Interviewer: The target is a MarR-family DNA-binding transcriptional regulator from Micromonospora: MDDAAATLLAVWEAARERTTSRLSSAQLRAVMVVEQHDGINLRRLATRLDMLLSSASRLCDRLVAAGMLEREPSRTDRREISLHLTPEARRLLAELRTDRRRRLAGVLAAMSPAGRQALLVGMREFDEVAREREDATEPPRGLPAPAAPPAPAAPPVPSARVERTVGWQRGGPSVTRSA

The starting design is a 77-residue minibinder: MSIIDQLVDKLINILERSEELRYKMAQKKIKEIRKKVKKKSDDDSEDLLEFIDENQEDIFDILYNKYKIPALILAIV

Structure prediction before any mutation:
Amino acid sequence: MDDAAATLLAVWEAARERTTSRLSSAQLRAVMVVEQHDGINLRRLATRLDMLLSSASRLCDRLVAAGMLEREPSRTDRREISLHLTPEARRLLAELRTDRRRRLAGVLAAMSPAGRQALLVGMREFDEVAREREDATEPPRGLPAPAAPPAPAAPPVPSARVERTVGWQRGGPSVTRSA
Amino acid sequence: MSIIDQLVDKLINILERSEELRYKMAQKKIKEIRKKVKKKSDDDSEDLLEFIDENQEDIFDILYNKYKIPALILAIV
Repeated sequence: MDDAAATLLAVWEAARERTTSRLSSAQLRAVMVVEQHDGINLRRLATRLDMLLSSASRLCDRLVAAGMLEREPSRTDRREISLHLTPEARRLLAELRTDRRRRLAGVLAAMSPAGRQALLVGMREFDEVAREREDATEPPRGLPAPAAPPAPAAPPVPSARVERTVGWQRGGPSVTRSA
Repeated sequence: MSIIDQLVDKLINILERSEELRYKMAQKKIKEIRKKVKKKSDDDSEDLLEFIDENQEDIFDILYNKYKIPALILAIV
């Protein structure tokens, strides 16, 4: 189970390494939040990132220097600065998303048709059973609710610096099944 | 939509939820550490708070990597 999880993560992170390795995981998250909330001010960005304002400000300075963000005076509060993605940042996010889909599709295309079908059926059944338990008295466990954004919430695509090969064990939970 | 496309969509959904959880877990841990240091309210606590705040990206990267497998497991469940 842990080996399968590590393998899936390795496929996922390879795209990150190829496309966005210049950005830290926090930087990539910030870029994605700004993508979702174009024109967000620094204070609201800091809140969504769960960071101190000073830390978010330094992060944004580095992103501006990297050509990922632009600052503009806010139309609604001229004491506030609105943050926007540059075209280069939008292109970089698109490249990351495309490369992630390509790598996953490549692995799936190398599977047998029966293997793909079994995986799809298993994942659908898991979703249905999980949804039934959610409708009972037990709320969803551990899944992040999206922050109540006005736009469609694409979860940020973090990319950890991938230099950390970690041989840790699971934190002791009994979750042994996967889809 | 093809079977491969459906599977890619499902895997991306799980992996993106996992990355959201990783982020939240790492930031929550940083906040807990800051709260403990702040409660001491001694001469060393201001210097340590400044260290944490100035090195937040490096500390975050360590925690983010620590949580990658637990967060993926939680995103599946």

Where do they meet?

Designer: The binder's first helix lies along a hydrophobic target surface including Trp12, Leu104, Leu108 and Leu120, bordered by arginines. Its second helix reaches target Ser25, Ala26 and Arg62. All structures and outcomes here are model predictions, untested by experiment. Each mutant changes the baseline, the best binder so far.

Interviewer: Binder Leu7 nestles among target Leu108, Arg116, Leu119 and Leu120; Asn65 has no steady contact. Do Leu7→Thr and Asn65→Tyr together reduce affinity?

Designer: Yes, they reduce predicted affinity. Thr7 reaches only Leu108 and Leu119, binder Leu11 loses Leu108, and Tyr65 finds no steady partner. Threonine probably underfills the hydrophobic site, though the changes aren't separated.

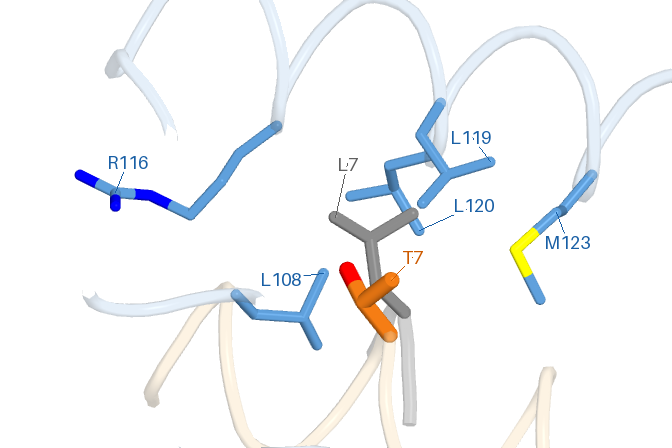
Leu7→Thr is shown near target Leu108, Arg116, Leu119 and Leu120, with the old side chain gray, the new orange and target residues blue. Here and below, any dashes link polar atoms that lie close in one sampled model; the discussion ignores those that don't recur across predictions.

Interviewer: Binder Glu20 forms a salt bridge with target Arg29; Glu57 forms one with Arg62 and touches Leu59. Is Glu20→Gly with Glu57→Ser deleterious?

Designer: No, it is predicted to be neutral. Gly20 only grazes Arg29, and Ser57 grazes target Ser24. Both bridges go, perhaps cheaply because water competes for such charges.

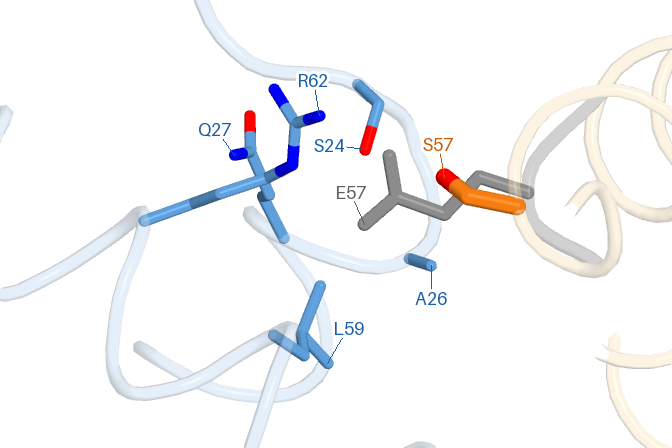
Glu57→Ser is shown near target Ser24, Leu59 and Arg62.

Interviewer: Binder Ile76 rests against target Phe126. Does the Ile76→Leu mutant outperform the baseline?

Designer: No, they perform alike in the model. Leucine merely brushes Phe126, suggesting a close fit there matters little.

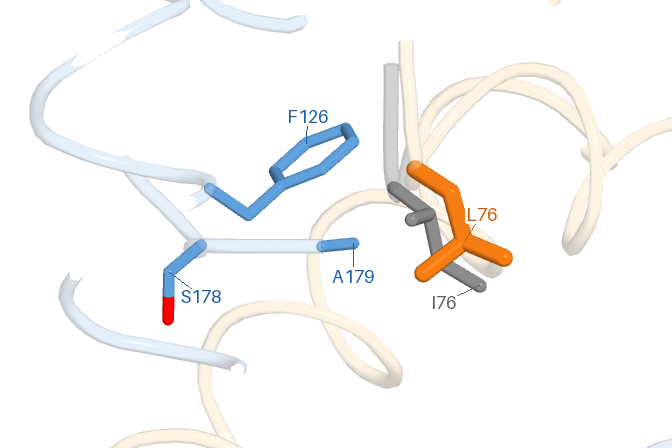
Ile76→Leu is shown beside target Phe126.

Interviewer: Back to binder Asn65, which lacks a steady partner. True or false: Asn65→Met strengthens binding.

Designer: False; predicted binding is essentially unchanged. Methionine finds no lasting contact either. The pose shifts and binder Glu20 loses target Arg29, without apparent cost.

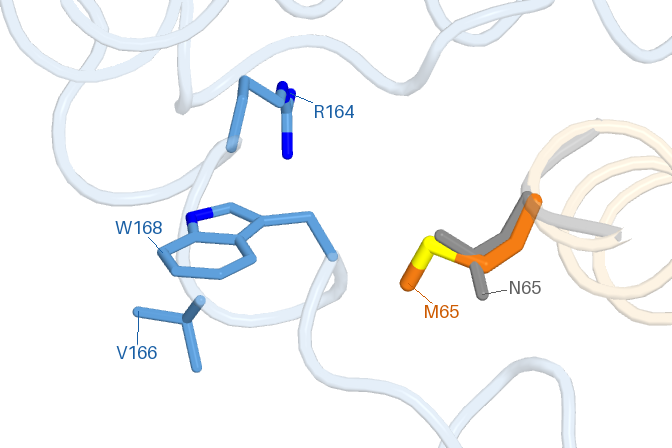
Asn65→Met is shown near target Arg164, Val166 and Trp168.

Interviewer: Binder Tyr23 lies against target Arg29 and Leu49, hydrogen-bonding to the Leu49 backbone; Tyr64 touches Ser25. True or false: Tyr23→Phe with Tyr64→Phe costs some binding.

Designer: False; computed binding is retained. Both rings keep their neighbors, and the lost hydrogen bond seems dispensable.

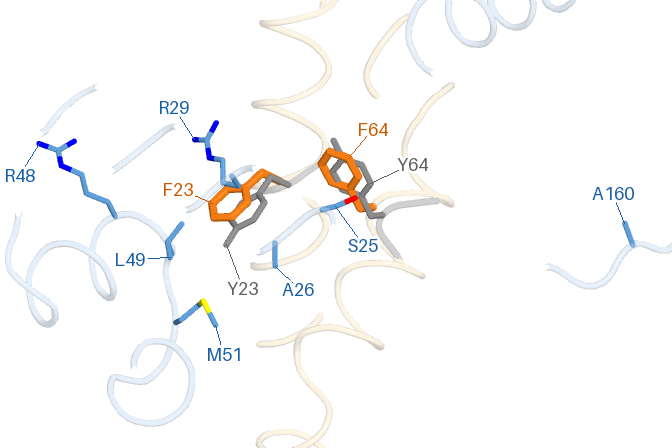
Tyr23→Phe and Tyr64→Phe are shown near target Ser25, Arg29 and Leu49.

Interviewer: Binder Arg34 skims target Leu52. Hypothetically, would Arg34→Glu make binding worse or better?

Designer: Neither, by prediction. Glu34 has no steady contact. Binder Asp53 gains a hydrogen bond to target Ser55 and a salt bridge with Arg58, to no evident benefit.

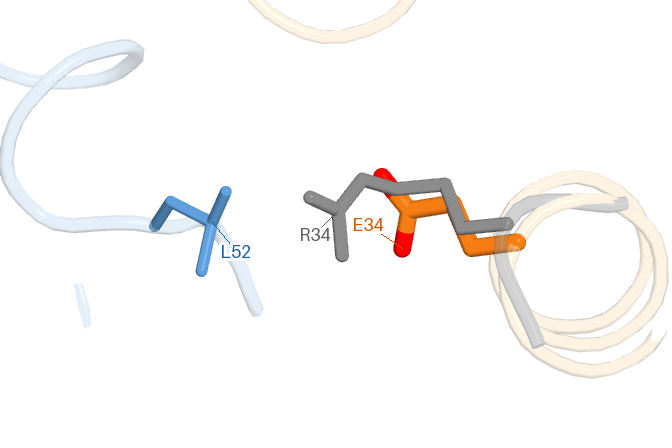
Arg34→Glu is shown near target Leu52.

Interviewer: Binder Leu7 sits in its leucine-lined site, and Lys68 touches target Leu9. Do Leu7→Asn and Lys68→Met reduce affinity?

Designer: Yes, modelled affinity falls. Asn7 keeps only Leu120, while Met68 touches Leu9 and Glu13. Binder Ile3 loses target Arg116 and Leu120, and Gln6 its hydrogen bond to Arg124. Both mutants with a polar position 7 suffer, suggesting it needs a hydrophobic side chain, though each carries a second change.

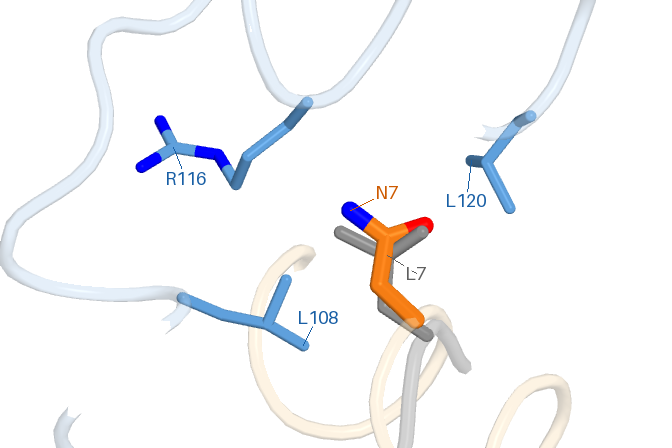
Leu7→Asn is shown near target Leu108, Arg116 and Leu120, with the old binder laid onto the new pose.

Interviewer: Binder Ile73 only brushes target Asp2. Is Ile73→Met deleterious?

Designer: No, it is computed to be neutral. Methionine grazes target Ala5 instead, presumably trading one marginal contact for another.

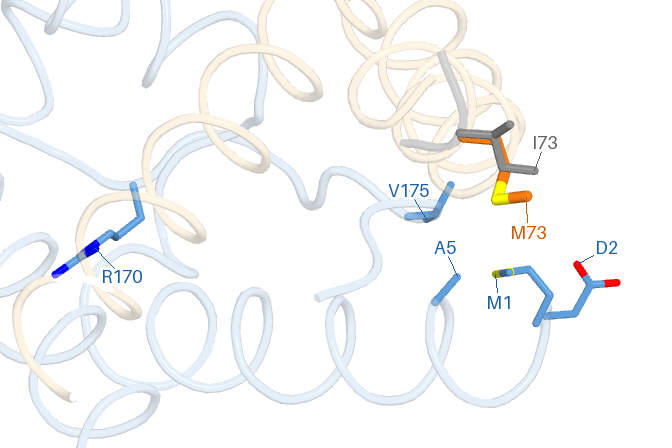
Ile73→Met is shown near target Asp2 and Ala5.

Interviewer: Binder Phe60 leans on target Ser25 and Ala26. Does the Phe60→His mutant outperform the baseline?

Designer: Yes, it is predicted to outperform, and becomes the baseline. Histidine keeps Ala26 and hydrogen-bonds to Ser25. In the shifted pose, binder Glu57 hydrogen-bonds to target Ser24 and Gln27, and the binder's own Gln27 to the target's Asp50 backbone, although Glu20's bridge goes. A polar ring probably suits this serine-rich patch better.

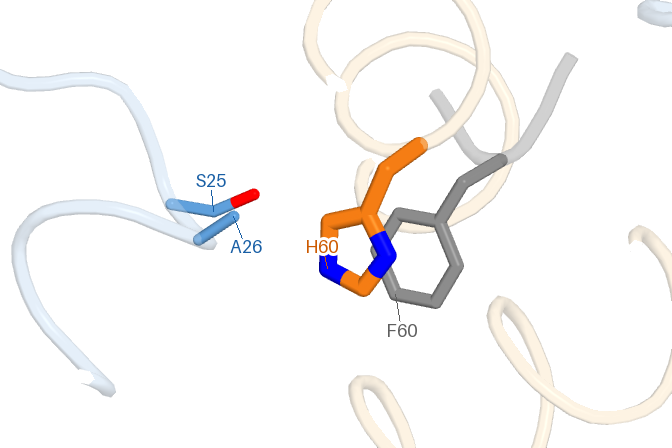
Phe60→His is shown beside target Ser25 and Ala26.

Interviewer: Binder Tyr23 now touches target Ala26, Arg29 and Leu49, keeping its backbone hydrogen bond. True or false: Tyr23→Phe alone strengthens binding.

Designer: False; modelled binding is about the same. The ring retains all three neighbors, so again the hydroxyl appears unnecessary.

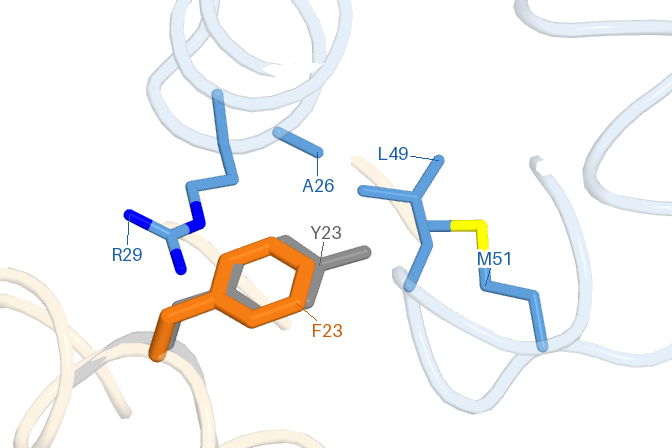
Tyr23→Phe is shown near target Ala26, Arg29 and Leu49.

Interviewer: Binder Glu16 lies against target Trp12; Asp43 has no steady contact. True or false: Glu16→Arg with Asp43→Glu costs some binding.

Designer: False; binding is expected to hold. Arg16 still meets Trp12, and Glu43 stays unengaged. That contact likely uses the side chain's carbon stem, whichever charge it carries.

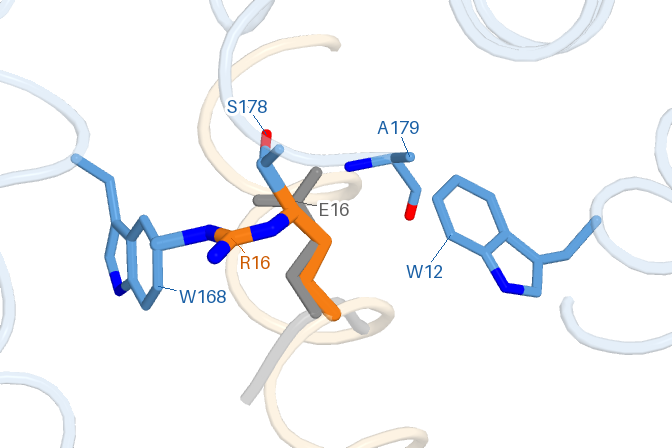
Glu16→Arg is shown beside target Trp12.

Interviewer: Binder Asp53 has a backbone hydrogen bond with target Arg58. Would Asp53→Arg make binding worse or better?

Designer: Neither, the model says. The bond disappears and two positive charges end up close together. The contacts don't explain why this is tolerated.

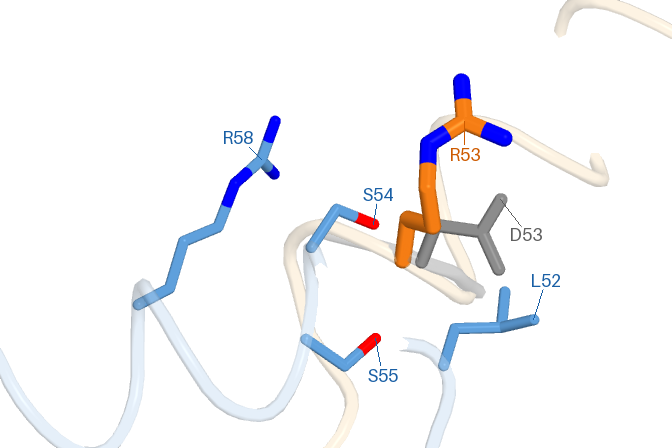
Asp53→Arg is shown near target Ser55 and Arg58, with the old binder laid onto the new pose.

Interviewer: Binder Tyr23 contacts target Ala26, Arg29 and Leu49. Asp61 touches Ser24 and hydrogen-bonds to Ser25's side chain and backbone. Do Tyr23→Asn and Asp61→Glu reduce affinity?

Designer: No, they raise predicted affinity, and both join His60 in the baseline. Asn23 touches only Arg29; Glu61 keeps both Ser25 bonds but leaves Ser24. Binder Glu20 regains its Arg29 bridge, while hydrogen bonds to target Asp50 and Ser55 go. A smaller residue at 23 may let the helices settle better, but neither change can be credited alone.

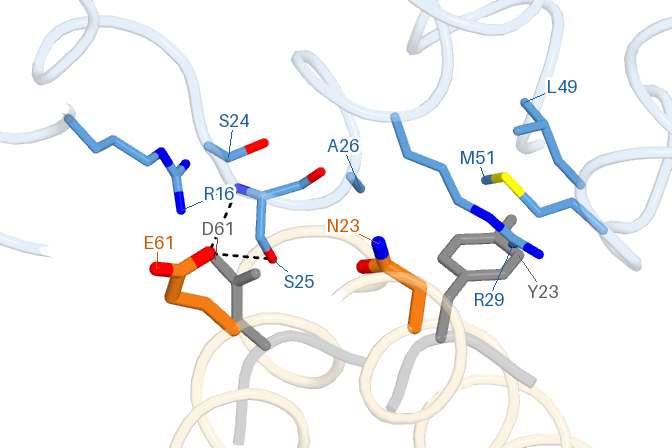
Tyr23→Asn and Asp61→Glu are shown near target Ser24, Ser25, Arg29 and Leu49.

Interviewer: Binder Lys40 makes no lasting target contact. Is Lys40→Glu deleterious?

Designer: No, the prediction is neutral. Glu40 makes none either, so its charge is probably too remote to matter.

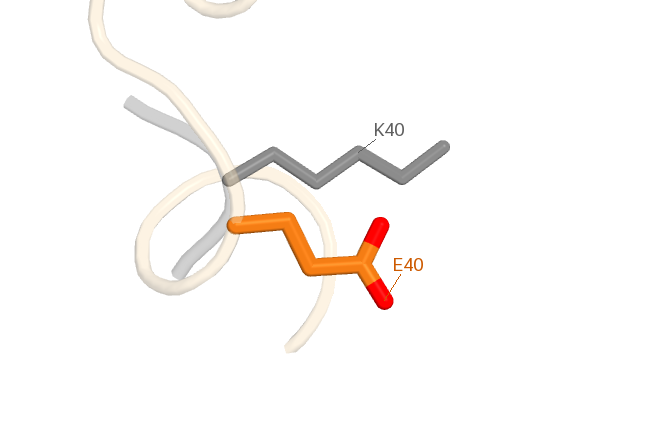
Lys40→Glu is shown with the old binder laid onto the new pose and no target residue close enough to draw.

Interviewer: Binder Asn23 touches just target Arg29. Does the Asn23→Trp mutant outperform the baseline?

Designer: No, it underperforms in the model. Tryptophan reaches Ala26, Arg29, Leu49 and Met51 and hydrogen-bonds to the Leu49 backbone, yet binder Leu15 loses target Leu104. Its bulk may disturb the first helix's seating; extra local contacts needn't help overall.

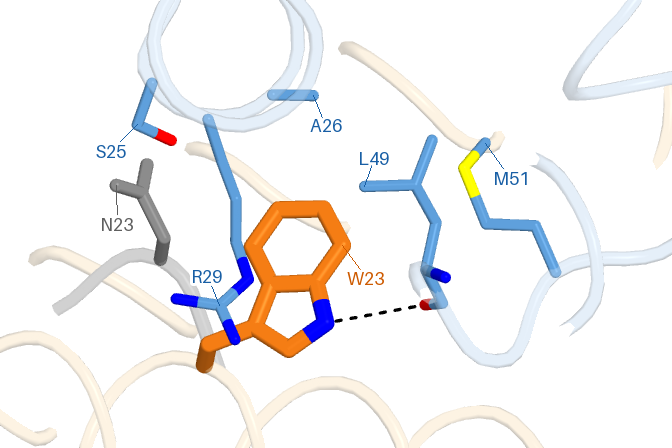
Asn23→Trp is shown near target Ala26, Arg29, Leu49 and Met51.

Interviewer: Neither binder Ile62 nor Val77 steadily contacts the target. True or false: Ile62→Glu with Val77→Ala strengthens binding.

Designer: False; computed binding hardly moves. Glu62 stays unengaged and Ala77 just skims target Phe126, so both seem peripheral.

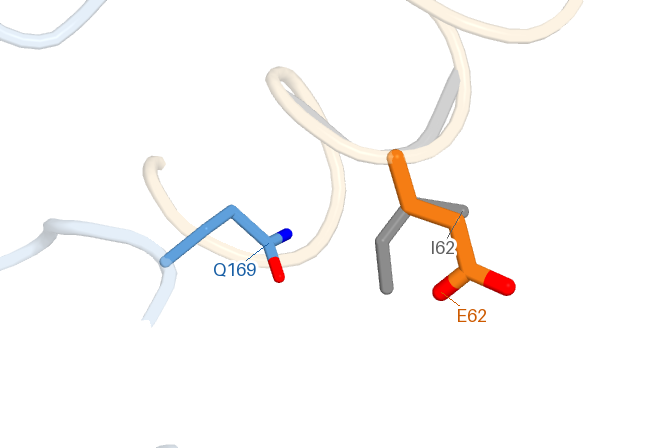
Ile62→Glu is shown near target Gln169, with the old binder laid onto the new pose.

Interviewer: Binder Arg34 still grazes target Leu52. True or false: Arg34→Gln costs some binding.

Designer: False; predicted binding is retained. Glutamine grazes Leu52 too, and binder Asp53 gains hydrogen bonds to target Ser54 and Ser55. Position 34 appears indifferent to charge.

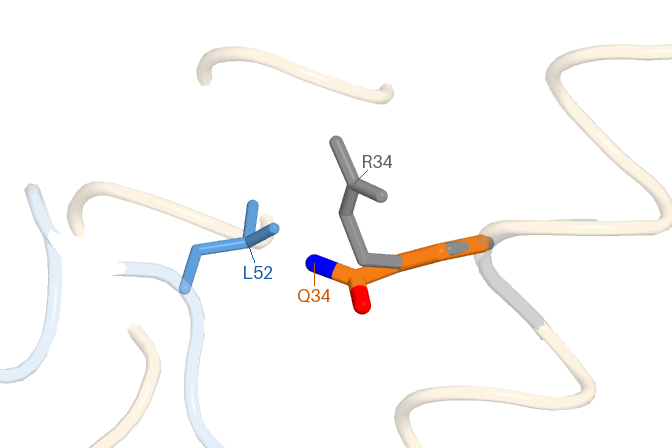
Arg34→Gln is shown near target Leu52.

Interviewer: Binder Lys36 and Pro70 have no steady target partners. Would Lys36→Glu with Pro70→Glu make binding worse or better?

Designer: Neither, as modelled. Neither glutamate engages the target, which likely explains it.

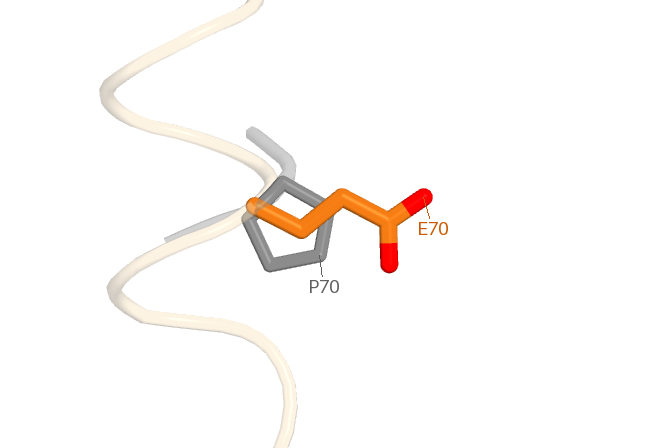
Pro70→Glu is shown with no target residue close enough to draw.

Interviewer: Which design comes out best?

Designer: The one carrying Tyr23→Asn, Phe60→His and Asp61→Glu, predicted to bind better than the start, with a confidently modelled interface: MSIIDQLVDKLINILERSEELRNKMAQKKIKEIRKKVKKKSDDDSEDLLEFIDENQEDIHEILYNKYKIPALILAIV

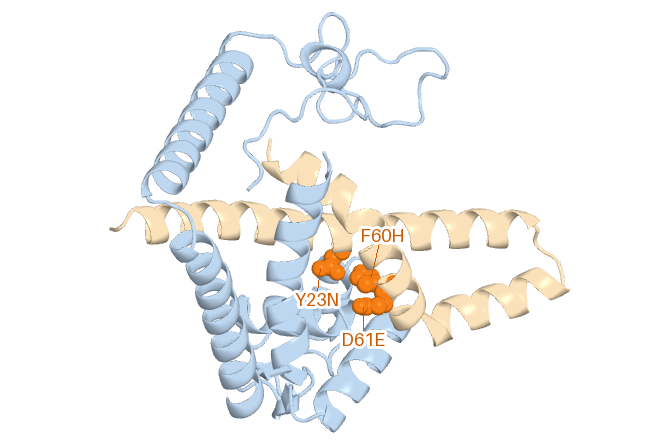
The final complex is shown with the target pale blue, the binder pale orange and side chains differing from the start as orange spheres.

Interviewer: What does this target want from a binder?

Designer: The predictions favor a hydrophobic first-helix face: binder Ile3, Ile4, Leu7, Val8, Leu11, Ile12 and Leu15, covering target Leu8, Trp12, Leu104, Leu108, Leu119 and Leu120. Of those binder positions, only 7 is varied here. Alongside, binder Asp9, Lys10, Glu19 and Arg22 pair with target Arg101, Asp127, Arg100 and Glu13, their individual worth unknown.

Near target Ser25, the predictions favor polar side chains: histidine at 60, though its own hydrogen bond doesn't persist in the final model, and hydrogen-bonding glutamate at 61, paired with compact asparagine at 23. They argue against small polar residues at 7 and tryptophan at 23, and show little to gain from changing charges at the periphery.